# Reading an antibody interface with GrpE

The target is the nucleotide exchange factor GrpE from Hyphomicrobiales: MEGIELTDQIDEKTVDLAELASEFWKLLRNYDRVVDAAPENLKGGLIAQAKYGNRRLALILERHGMHIETFDGAPYSANLPVTAVNAEDVVGERDSVIEQTLEPAIIIGTTAIRTGRVFLRAEKSLE

The starting binder is an antibody Fv, with a heavy and a light chain: VH: QITLKESGPTLVKPTQTLTLTCTFSGFSLRTSFFVASWIRQPPGKALEWLALIFFSDRKTNNPSLKSRLTVTKDTSKNQVVLTMTNMDPVDTATYYCARLGVDTSGFYWGQGTLVTVSS VL: DIQMTQSPSSLSTSVGDRVTITCRASQGISNFLAWYQQKPGKAPKLLIYEASKLQSGVASRFSGSGSGTDFTFTISSLQPEDVATYFCQQTYSASLTFGQGTKLEIK

Predicted complex (target, then binder):
């Protein structure tokens, strides 16, 4: 676990909450993909449910001093609290962009207690 | 070498709006994770946190000043900006910007700028 | 908000003496505590992070200990250049808070 050293001073309940939040966030992100593929007449209700779920997650985390960081569309750099799952696919590329956040970073206060996981895309046309 | 520099007016009249800019050098707000904060210190008094902004644009303001504070970032200019409305002589202080250390859970501070609020 | 109570508020002692400053949090903050030194007219300088880790370039006479709610900052042998105000800060909450400071002077 890339974030294990960041959490070795944090109680087990806080670590478990962060892990649960990450798993729930992943389910919500997958739900968004279902919404995008849904028939148009169903999308309104599905979008509303996704917004509610995301709002509930954020509120629960805020009560515990926590929040989620995502990186979609950001230029990739080693200074982000993330691990790229396909770093080998962009080796030697000058510029990379985070195409998708797969797992969020989880922050308590100002400290990352879980690193995120991301999928990269090379930016070949940028000059 | 990462550095931060505060800039803005040093004298403000009561009721005016203060705008302070923190400019980062050696560090890109566009490509790097960051947590930046504004803190002030009245002469001879304790430090008071004002506002905090994350890479994700998540923001937290000191609740005692919440309605008066706006913090924004401009990644194209490598800047974080504080706006504070309805200034009063009690707001006279040195204003600092600070960033979370790359390898630490502590903050690195700019040199600060003294803002005097008086007629 | 997490209240940080620092003690003592001021301290006057001799070169070579051991200096101890304490900081107490109103709730558990794990090890998310930093110590800063501030000299007159200057910005705070980070000395200790994560309660006990010495920042690079900081003299080894400075140290920190503690976890949870009670934290201690120590200067093992006071030097003339250590005259300053010292602050603790918690980073457990995004609503950052500081101790009120300890002014350290030499007799």
């Amino acid at each position: 676990m890339e974030g294990i050293e960041l959490t070795d001073q944090i109680d087990e309940k806080t670590v478990d909450l962060a892990e649960l939040a990450s798993e729930f966030w992943k389910l919500l992100r997958n739900y968004d993909r279902v919404v995008d593929a849904a028939p148009e007449n169903l999308k309104g209700g599905l979008i509303a449910q996704a917004k509610y779920g995301n709002r509930r997650l954020a509120l629960i985390l805020e009560r515990h001093g926590m929040h989620i960081e995502t990186f979609d569309g950001a230029p990739y750099s080693a200074n982000l609290p993330v691990t790229a799952v396909n770093a080998e696919d962009v080796v030697g590329e000058r510029d990379s962009v985070i195409e998708q956040t797969l797992e969020p970073a989880i922050i308590i206060g100002t400290t990352a207690i879980r690193t995120g996981r991301v999928f990269l895309r090379a930016e070949k046309s940028l000059e | 070498q990462i550095t931060l520099k505060e800039s803005g007016p040093t004298l403000v009249k009561p009721t005016q709006t203060l705008t302070l800019t923190c400019t980062f050098s050696g560090f890109s707000l566009r490509t790097s994770f960051f947590v930046a904060s504004w803190i002030r210190q009245p002469p001879g008094k304790a430090l008071e946190w004002l506002a905090l902004i994350f890479f994700s644009d998540r923001k937290t303001n000191n609740p005692s000043l919440k309605s008066r504070l706006t913090v924004t970032k401009d990644t194209s200019k490598n800047q974080v900006v504080l706006t504070m409305t309805n200034m009063d002589p009690v707001d006279t202080a040195t204003y600092y910007c600070a960033r979370l250390g790359v390898d630490t859970s502590g903050f690195y501070w700019g040199q600060g700028t003294l803002v005097t609020v008086s007629s | 908000d997490i209240q940080m109570t620092q003690s003592p508020s001021s301290l006057s002692t001799s070169v070579g003496d051991r200096v101890t400053i304490t900081c107490r949090a109103s709730q558990g903050i794990s090890n998310f505590l930093a110590w800063y030194q501030q000299k007159p007219g200057k910005a705070p300088k980070l000395l200790i992070y994560e309660a006990s880790k010495l920042q690079s370039g900081v003299a080894s006479r400075f140290s920190g200990s503690g976890s949870g709610t009670d934290f201690t900052f120590t200067i093992s042998s006071l030097q003339p250049e250590d005259v300053a105000t010292y602050f603790c800060q918690q980073t457990y909450s995004a609503s950052l808070t500081f101790g009120q400071g300890t002014k350290l002077e030499i007799k």

Numbering runs sequentially along each chain shown. The heavy chain covers a stretch of the target from E62 to P81, which mixes acidic and hydrophobic side chains. The light chain meets target Q9, I10, I108 and T111, and both chains reach the target loop at G109 and T110.

Nothing here is measured in a lab: structures and outcomes alike are computed. Each variant is made from, and compared with, the working design, meaning the best so far.

## Light F32Q/Y92A

Light F32 rests against target I10, I108 and T111, while light Y92 touches target I108 and makes a backbone hydrogen bond with G109. What happens when they become glutamine and alanine?

Result: Computed binding goes down, and the variant cannot be placed reliably on the target. Lost hydrophobic cover for the target isoleucines is a plausible cause, though either mutation could be responsible.

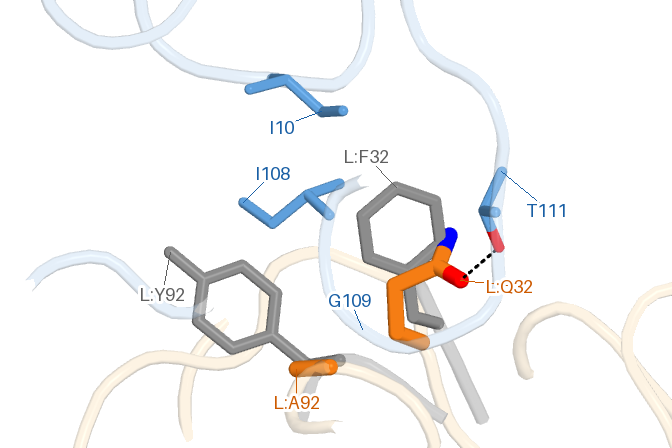
Light F32Q/Y92A near target I10, I108, G109 and T111, with old side chains gray, new ones orange and target residues blue. Throughout, dashed lines are the polar contacts of just the one model drawn; the text counts only contacts that most of the models share.

## Heavy F54H

Heavy F54 lies against target H67, E69 and T110. How does histidine fare there?

Result: The variant is predicted to bind worse, and its position is uncertain. A smaller, more polar ring may fill this spot less well.

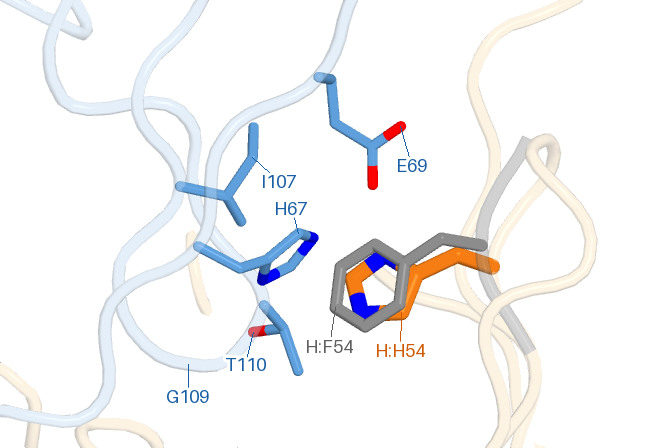
Heavy F54H near target H67, E69 and T110.

## Heavy R58N/light T91A

Heavy R58 forms a salt bridge with target E62 and leans on H67. Light T91 bonds to target T110, backbone to backbone. What do asparagine and alanine do in their places?

Result: Predicted affinity is lower, with no dependable structure to inspect. Neutral asparagine cannot form the salt bridge, a likely cost, although the alanine may also matter.

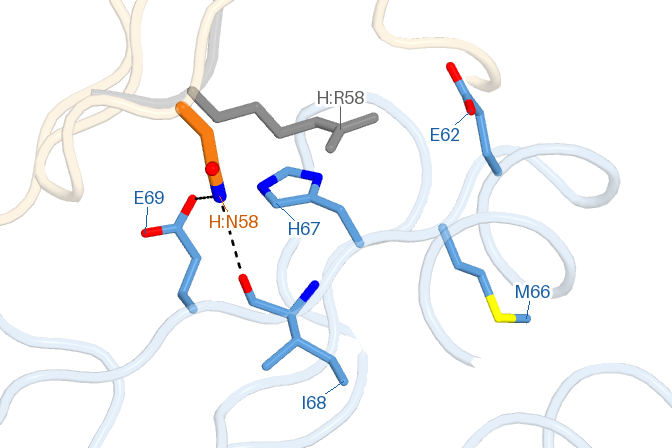
Heavy R58N near target E62, H67 and E69.

## Heavy T31H/F54L

Heavy T31 touches target P75, and its backbone hydrogen-bonds to S77. What if it becomes histidine while heavy F54, against target H67, E69 and T110, becomes leucine?

Result: This is a poorer predicted binder whose contacts remain unclear. Position 54 may prefer a flat, nonpolar ring, but the mutation at 31 clouds that inference.

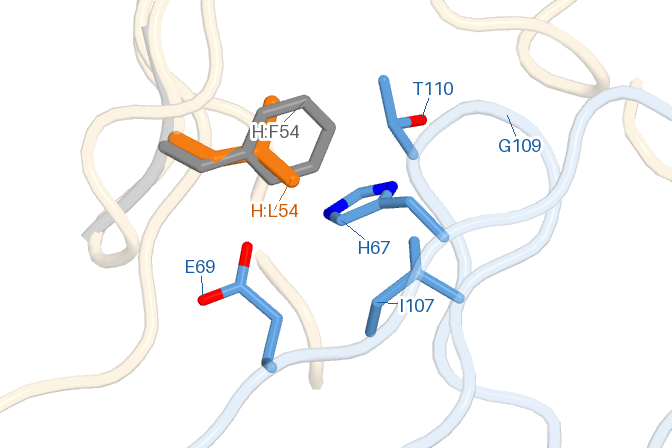
Heavy F54L near target H67, E69 and T110, with the variant laid onto the earlier design's pose.

## Heavy L52F/R58Y

Heavy L52 only grazes target T110, and heavy R58 pairs with target E62 beside H67. What follows from an aromatic ring at each position?

Result: By the model, the variant is less likely to bind, and no trustworthy arrangement emerges. Removing the positive charge is again a suspect, as is crowding at position 52.

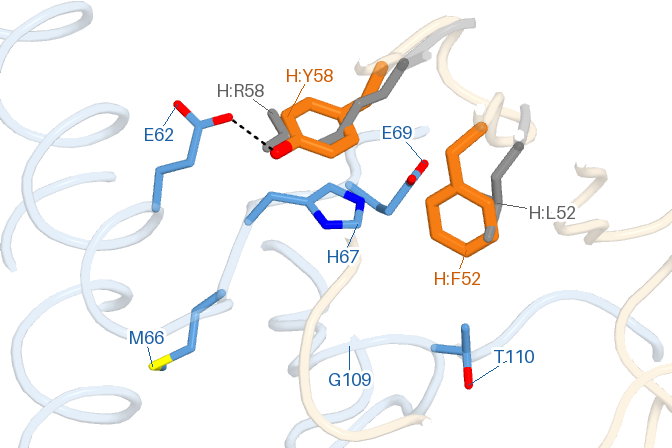
Heavy L52F/R58Y near target E62, H67 and T110.

## Heavy S32K/V35T

Heavy S32 hydrogen-bonds to target N79, and heavy V35 sits against target T110. How do lysine and threonine compare?

Result: Computed binding drops and the placement is uncertain, so the starting binder remains the working design. Lysine may be too long for serine's hydrogen bond, or threonine too polar for valine's place.

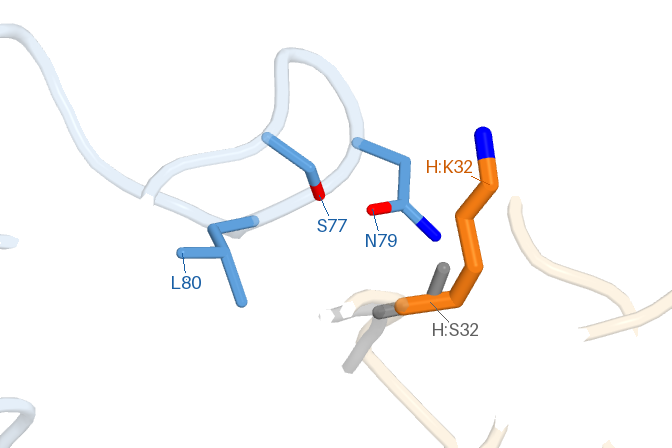
Heavy S32K near target S77, N79 and L80.

## Heavy F33W

Heavy F33 nestles among target E69, L80 and P81. What does tryptophan do here?

Result: Computed binding goes up sharply, and heavy F33W enters the working design. The tryptophan keeps those contacts, reaches target I107, hydrogen-bonds to E69 and makes a backbone bond with N79. Heavy S56 now presses against target E69, and heavy V102 against target N79 and P81. The indole probably suits this mixed site because it offers both a broad hydrophobic face and an NH for the carboxylate.

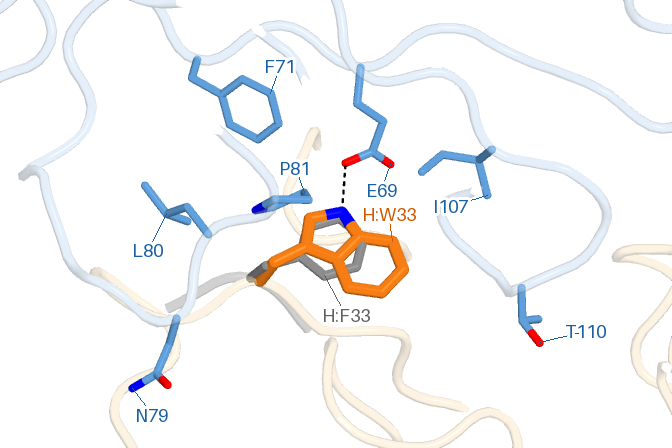
Heavy F33W near target E69, N79, L80, P81 and I107.

## Light Y92P

Light Y92 covers target I108 and bonds through its backbone to G109. What changes with proline?

Result: Predicted affinity falls. The backbone bond survives but the contact with target I108 disappears, suggesting that the side chain contributes in its own right.

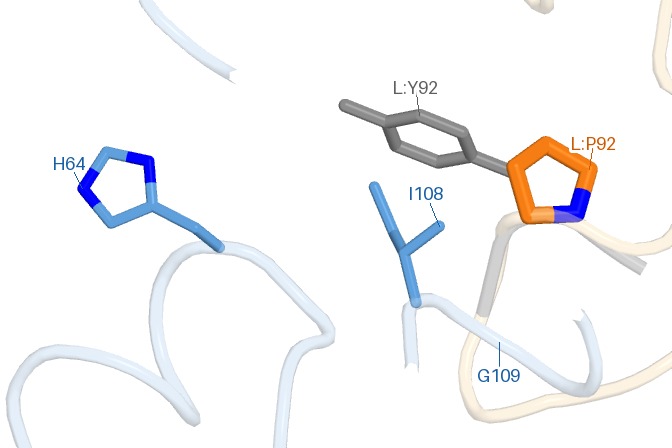
Light Y92P near target H64, I108 and G109.

## Heavy S56T/light T91V

Heavy S56 touches and hydrogen-bonds to target E69, and light T91 has its backbone bond with target T110. What comes of threonine at the first and valine at the second?

Result: The variant is predicted to bind far worse. Heavy T56 keeps hold of target E69 and adds F71, but light V91 loses the backbone bond and only skims the target. Heavy R30 leaves target P75, while heavy W33 loses its hydrogen bond to target E69 and bonds differently to N79. These modest substitutions seem to shift the wider interface, and neither can be blamed alone.

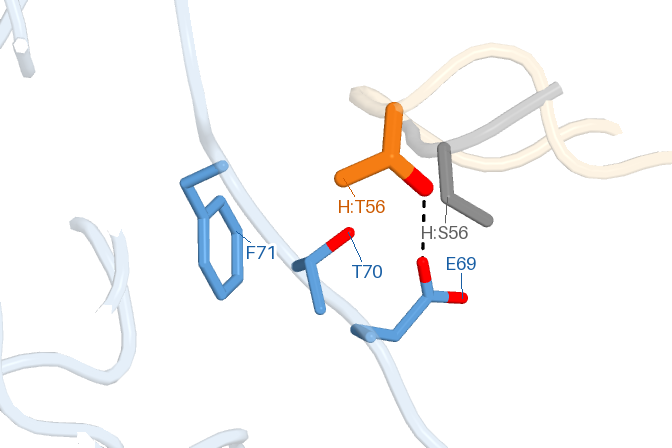
Heavy S56T near target E69, T70 and F71.

## Light S52N/S93D

Light S52 has no consistent contact with the target, and light S93 just brushes target G109. What is the effect of asparagine and aspartate, respectively?

Result: Predicted affinity is much lower. Light N52 still has no steady partner, and light D93 only grazes target G65 and G109. Heavy S32 gains a hydrogen bond to target N79 and light L96 meets target T110, but heavy W33 loses its hold on target E69 and its backbone bond with N79. That loss may matter, though the mutated residues' own contacts do not explain it.

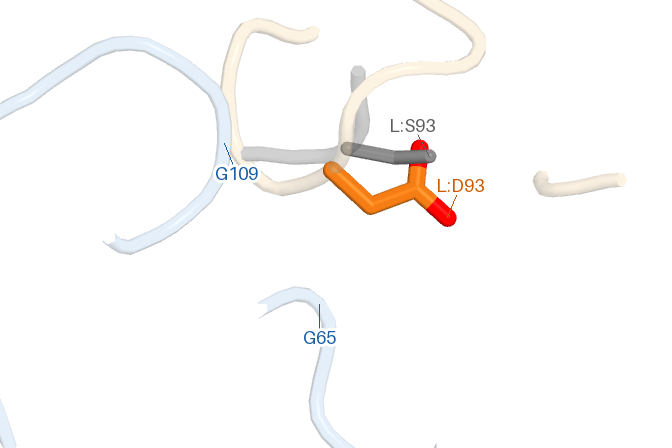
Light S93D near target G65 and G109.

## Light S30E/F32L

Light S30 hydrogen-bonds to the backbone of target Q9, and light F32 lies on target I10, I108 and T111. Where do glutamate and leucine take the design?

Result: The variant is a better predicted binder, and both mutations join the working design. Light L32 keeps the ring's contacts. Light E30 lies along target I10 and D11, hydrogen-bonding to T14 and the D11 backbone. Its longer reach may outweigh repulsion from the like charge of target D11, but the two mutations are not tested separately.

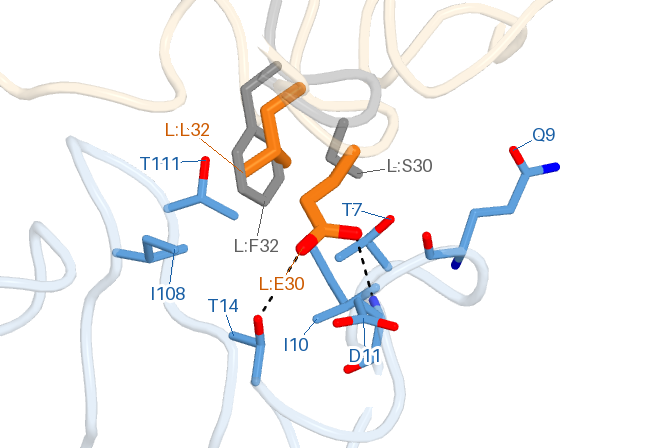
Light S30E/F32L near target Q9, I10, D11, T14, I108 and T111.

## Light L32T

Light L32 now spans target I10, I108 and T111. How does threonine do in that role?

Result: Computed binding goes down. Light T32 makes no lasting contact, although heavy F54 and F107 gain contact with target T110. Threonine is probably too short and polar to span this patch.

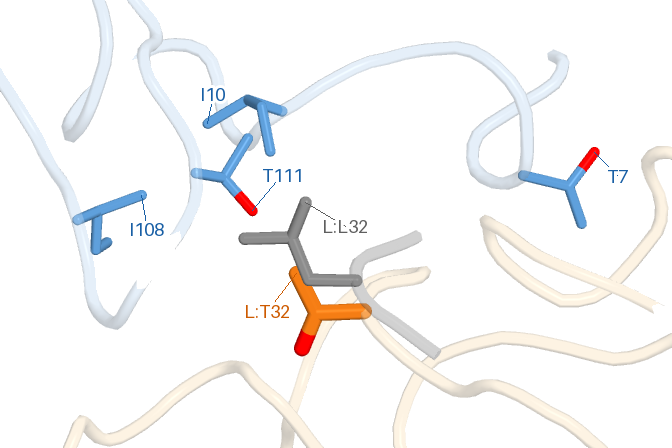
Light L32T near target I10, I108 and T111.

## Heavy V35Y

Heavy V35 still sits against target T110. What happens with tyrosine in its place?

Result: The model makes this variant far less likely to bind and gives it no reliable placement. The large ring probably crowds the space that the target loop occupies.

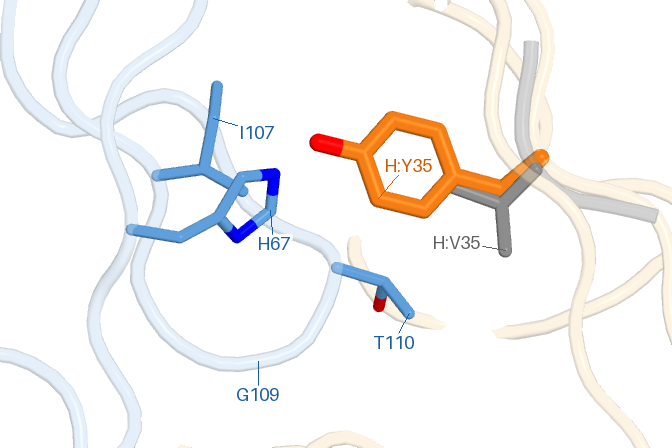
Heavy V35Y near target H67, I107, G109 and T110.

## Heavy L100S/light T91Y

Heavy L100 makes only glancing contact with target T110, whose backbone bonds to light T91. What if the leucine shrinks to serine while the light-chain threonine grows to tyrosine?

Result: Predicted affinity is higher, and the pair is carried into the working design. Both positions keep their previous contacts. Heavy W33 gains target F71, heavy F54 and F107 settle against target T110, and light N31 leaves target Q9. The exchange of bulk may reseat the chains around the loop, but neither mutation can be credited alone.

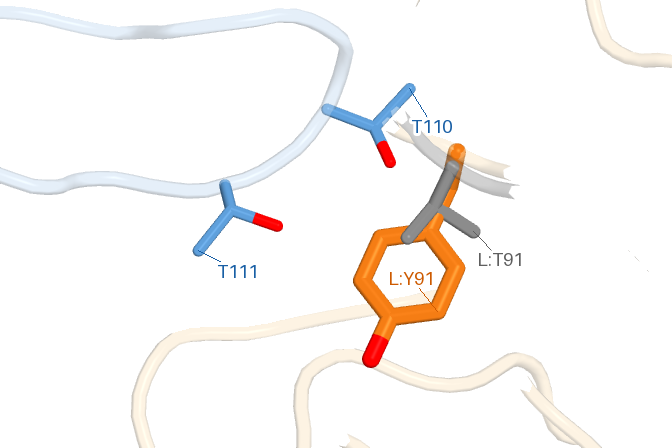
Light T91Y near target T110 and T111.

## Light Y92F

Light Y92 retains its contact with target I108 and its backbone bond to G109. What does removing its hydroxyl do?

Result: Computed binding is essentially unchanged, and the working design keeps tyrosine. Phenylalanine makes the same contacts, so the ring seems to matter more than the hydroxyl.

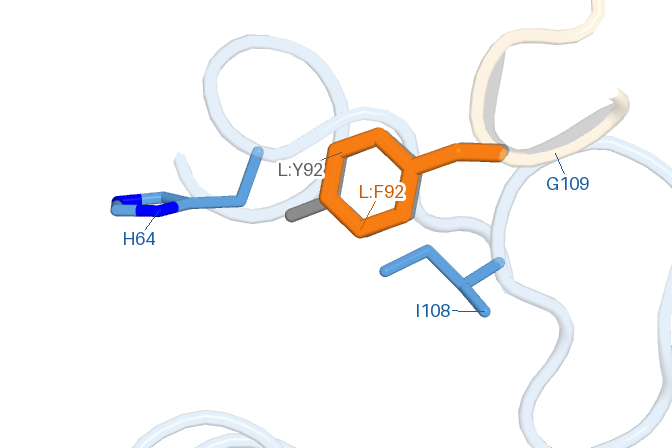
Light Y92F near target H64, I108 and G109.

## The final design

The best design carries heavy F33W/L100S and light S30E/F32L/T91Y. It is predicted to bind far better than the start, with a confidently modelled interface.

Its sequence is: VH: QITLKESGPTLVKPTQTLTLTCTFSGFSLRTSWFVASWIRQPPGKALEWLALIFFSDRKTNNPSLKSRLTVTKDTSKNQVVLTMTNMDPVDTATYYCARSGVDTSGFYWGQGTLVTVSS VL: DIQMTQSPSSLSTSVGDRVTITCRASQGIENLLAWYQQKPGKAPKLLIYEASKLQSGVASRFSGSGSGTDFTFTISSLQPEDVATYFCQQYYSASLTFGQGTKLEIK

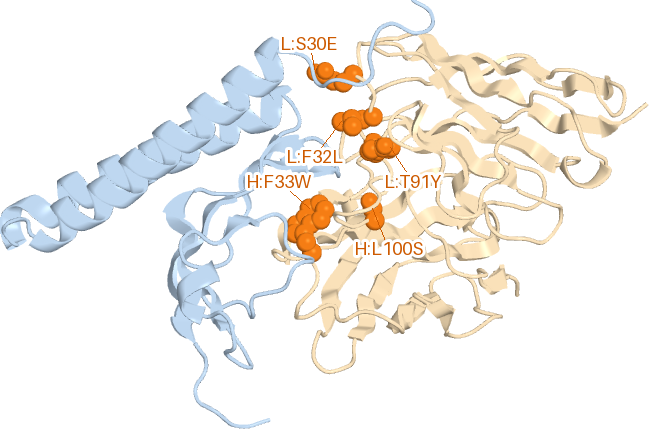
The whole final complex, with the target pale blue, the binder pale orange and side chains that differ from the start as orange spheres.

## What does GrpE want from a binder?

The predictions most clearly favor tryptophan at heavy 33, where it lies among target F71, L80, P81 and I107 and hydrogen-bonds to E69. They also favor phenylalanine at heavy 54 and, on the evidence of paired mutations, arginine at heavy 58 opposite target E62.

On the light chain, they favor a sizeable hydrophobic residue at 32, facing target I10 and T111, and an aromatic ring at 92 over target I108. Glutamate at light 30 is favored together with leucine at 32. Around target G109 and T110, the preferred arrangement has backbone bonds from light 91 and 92, a compact valine at heavy 35, and tyrosine at light 91 paired with serine at heavy 100.

The predictions argue against a bulky ring at heavy 35, polar residues at light 32, and loss of the ring at light 92. They also disfavor heavy S56T/light T91V and light S52N/S93D, mild-looking pairs that each break the modelled hydrogen bond between heavy W33 and target E69.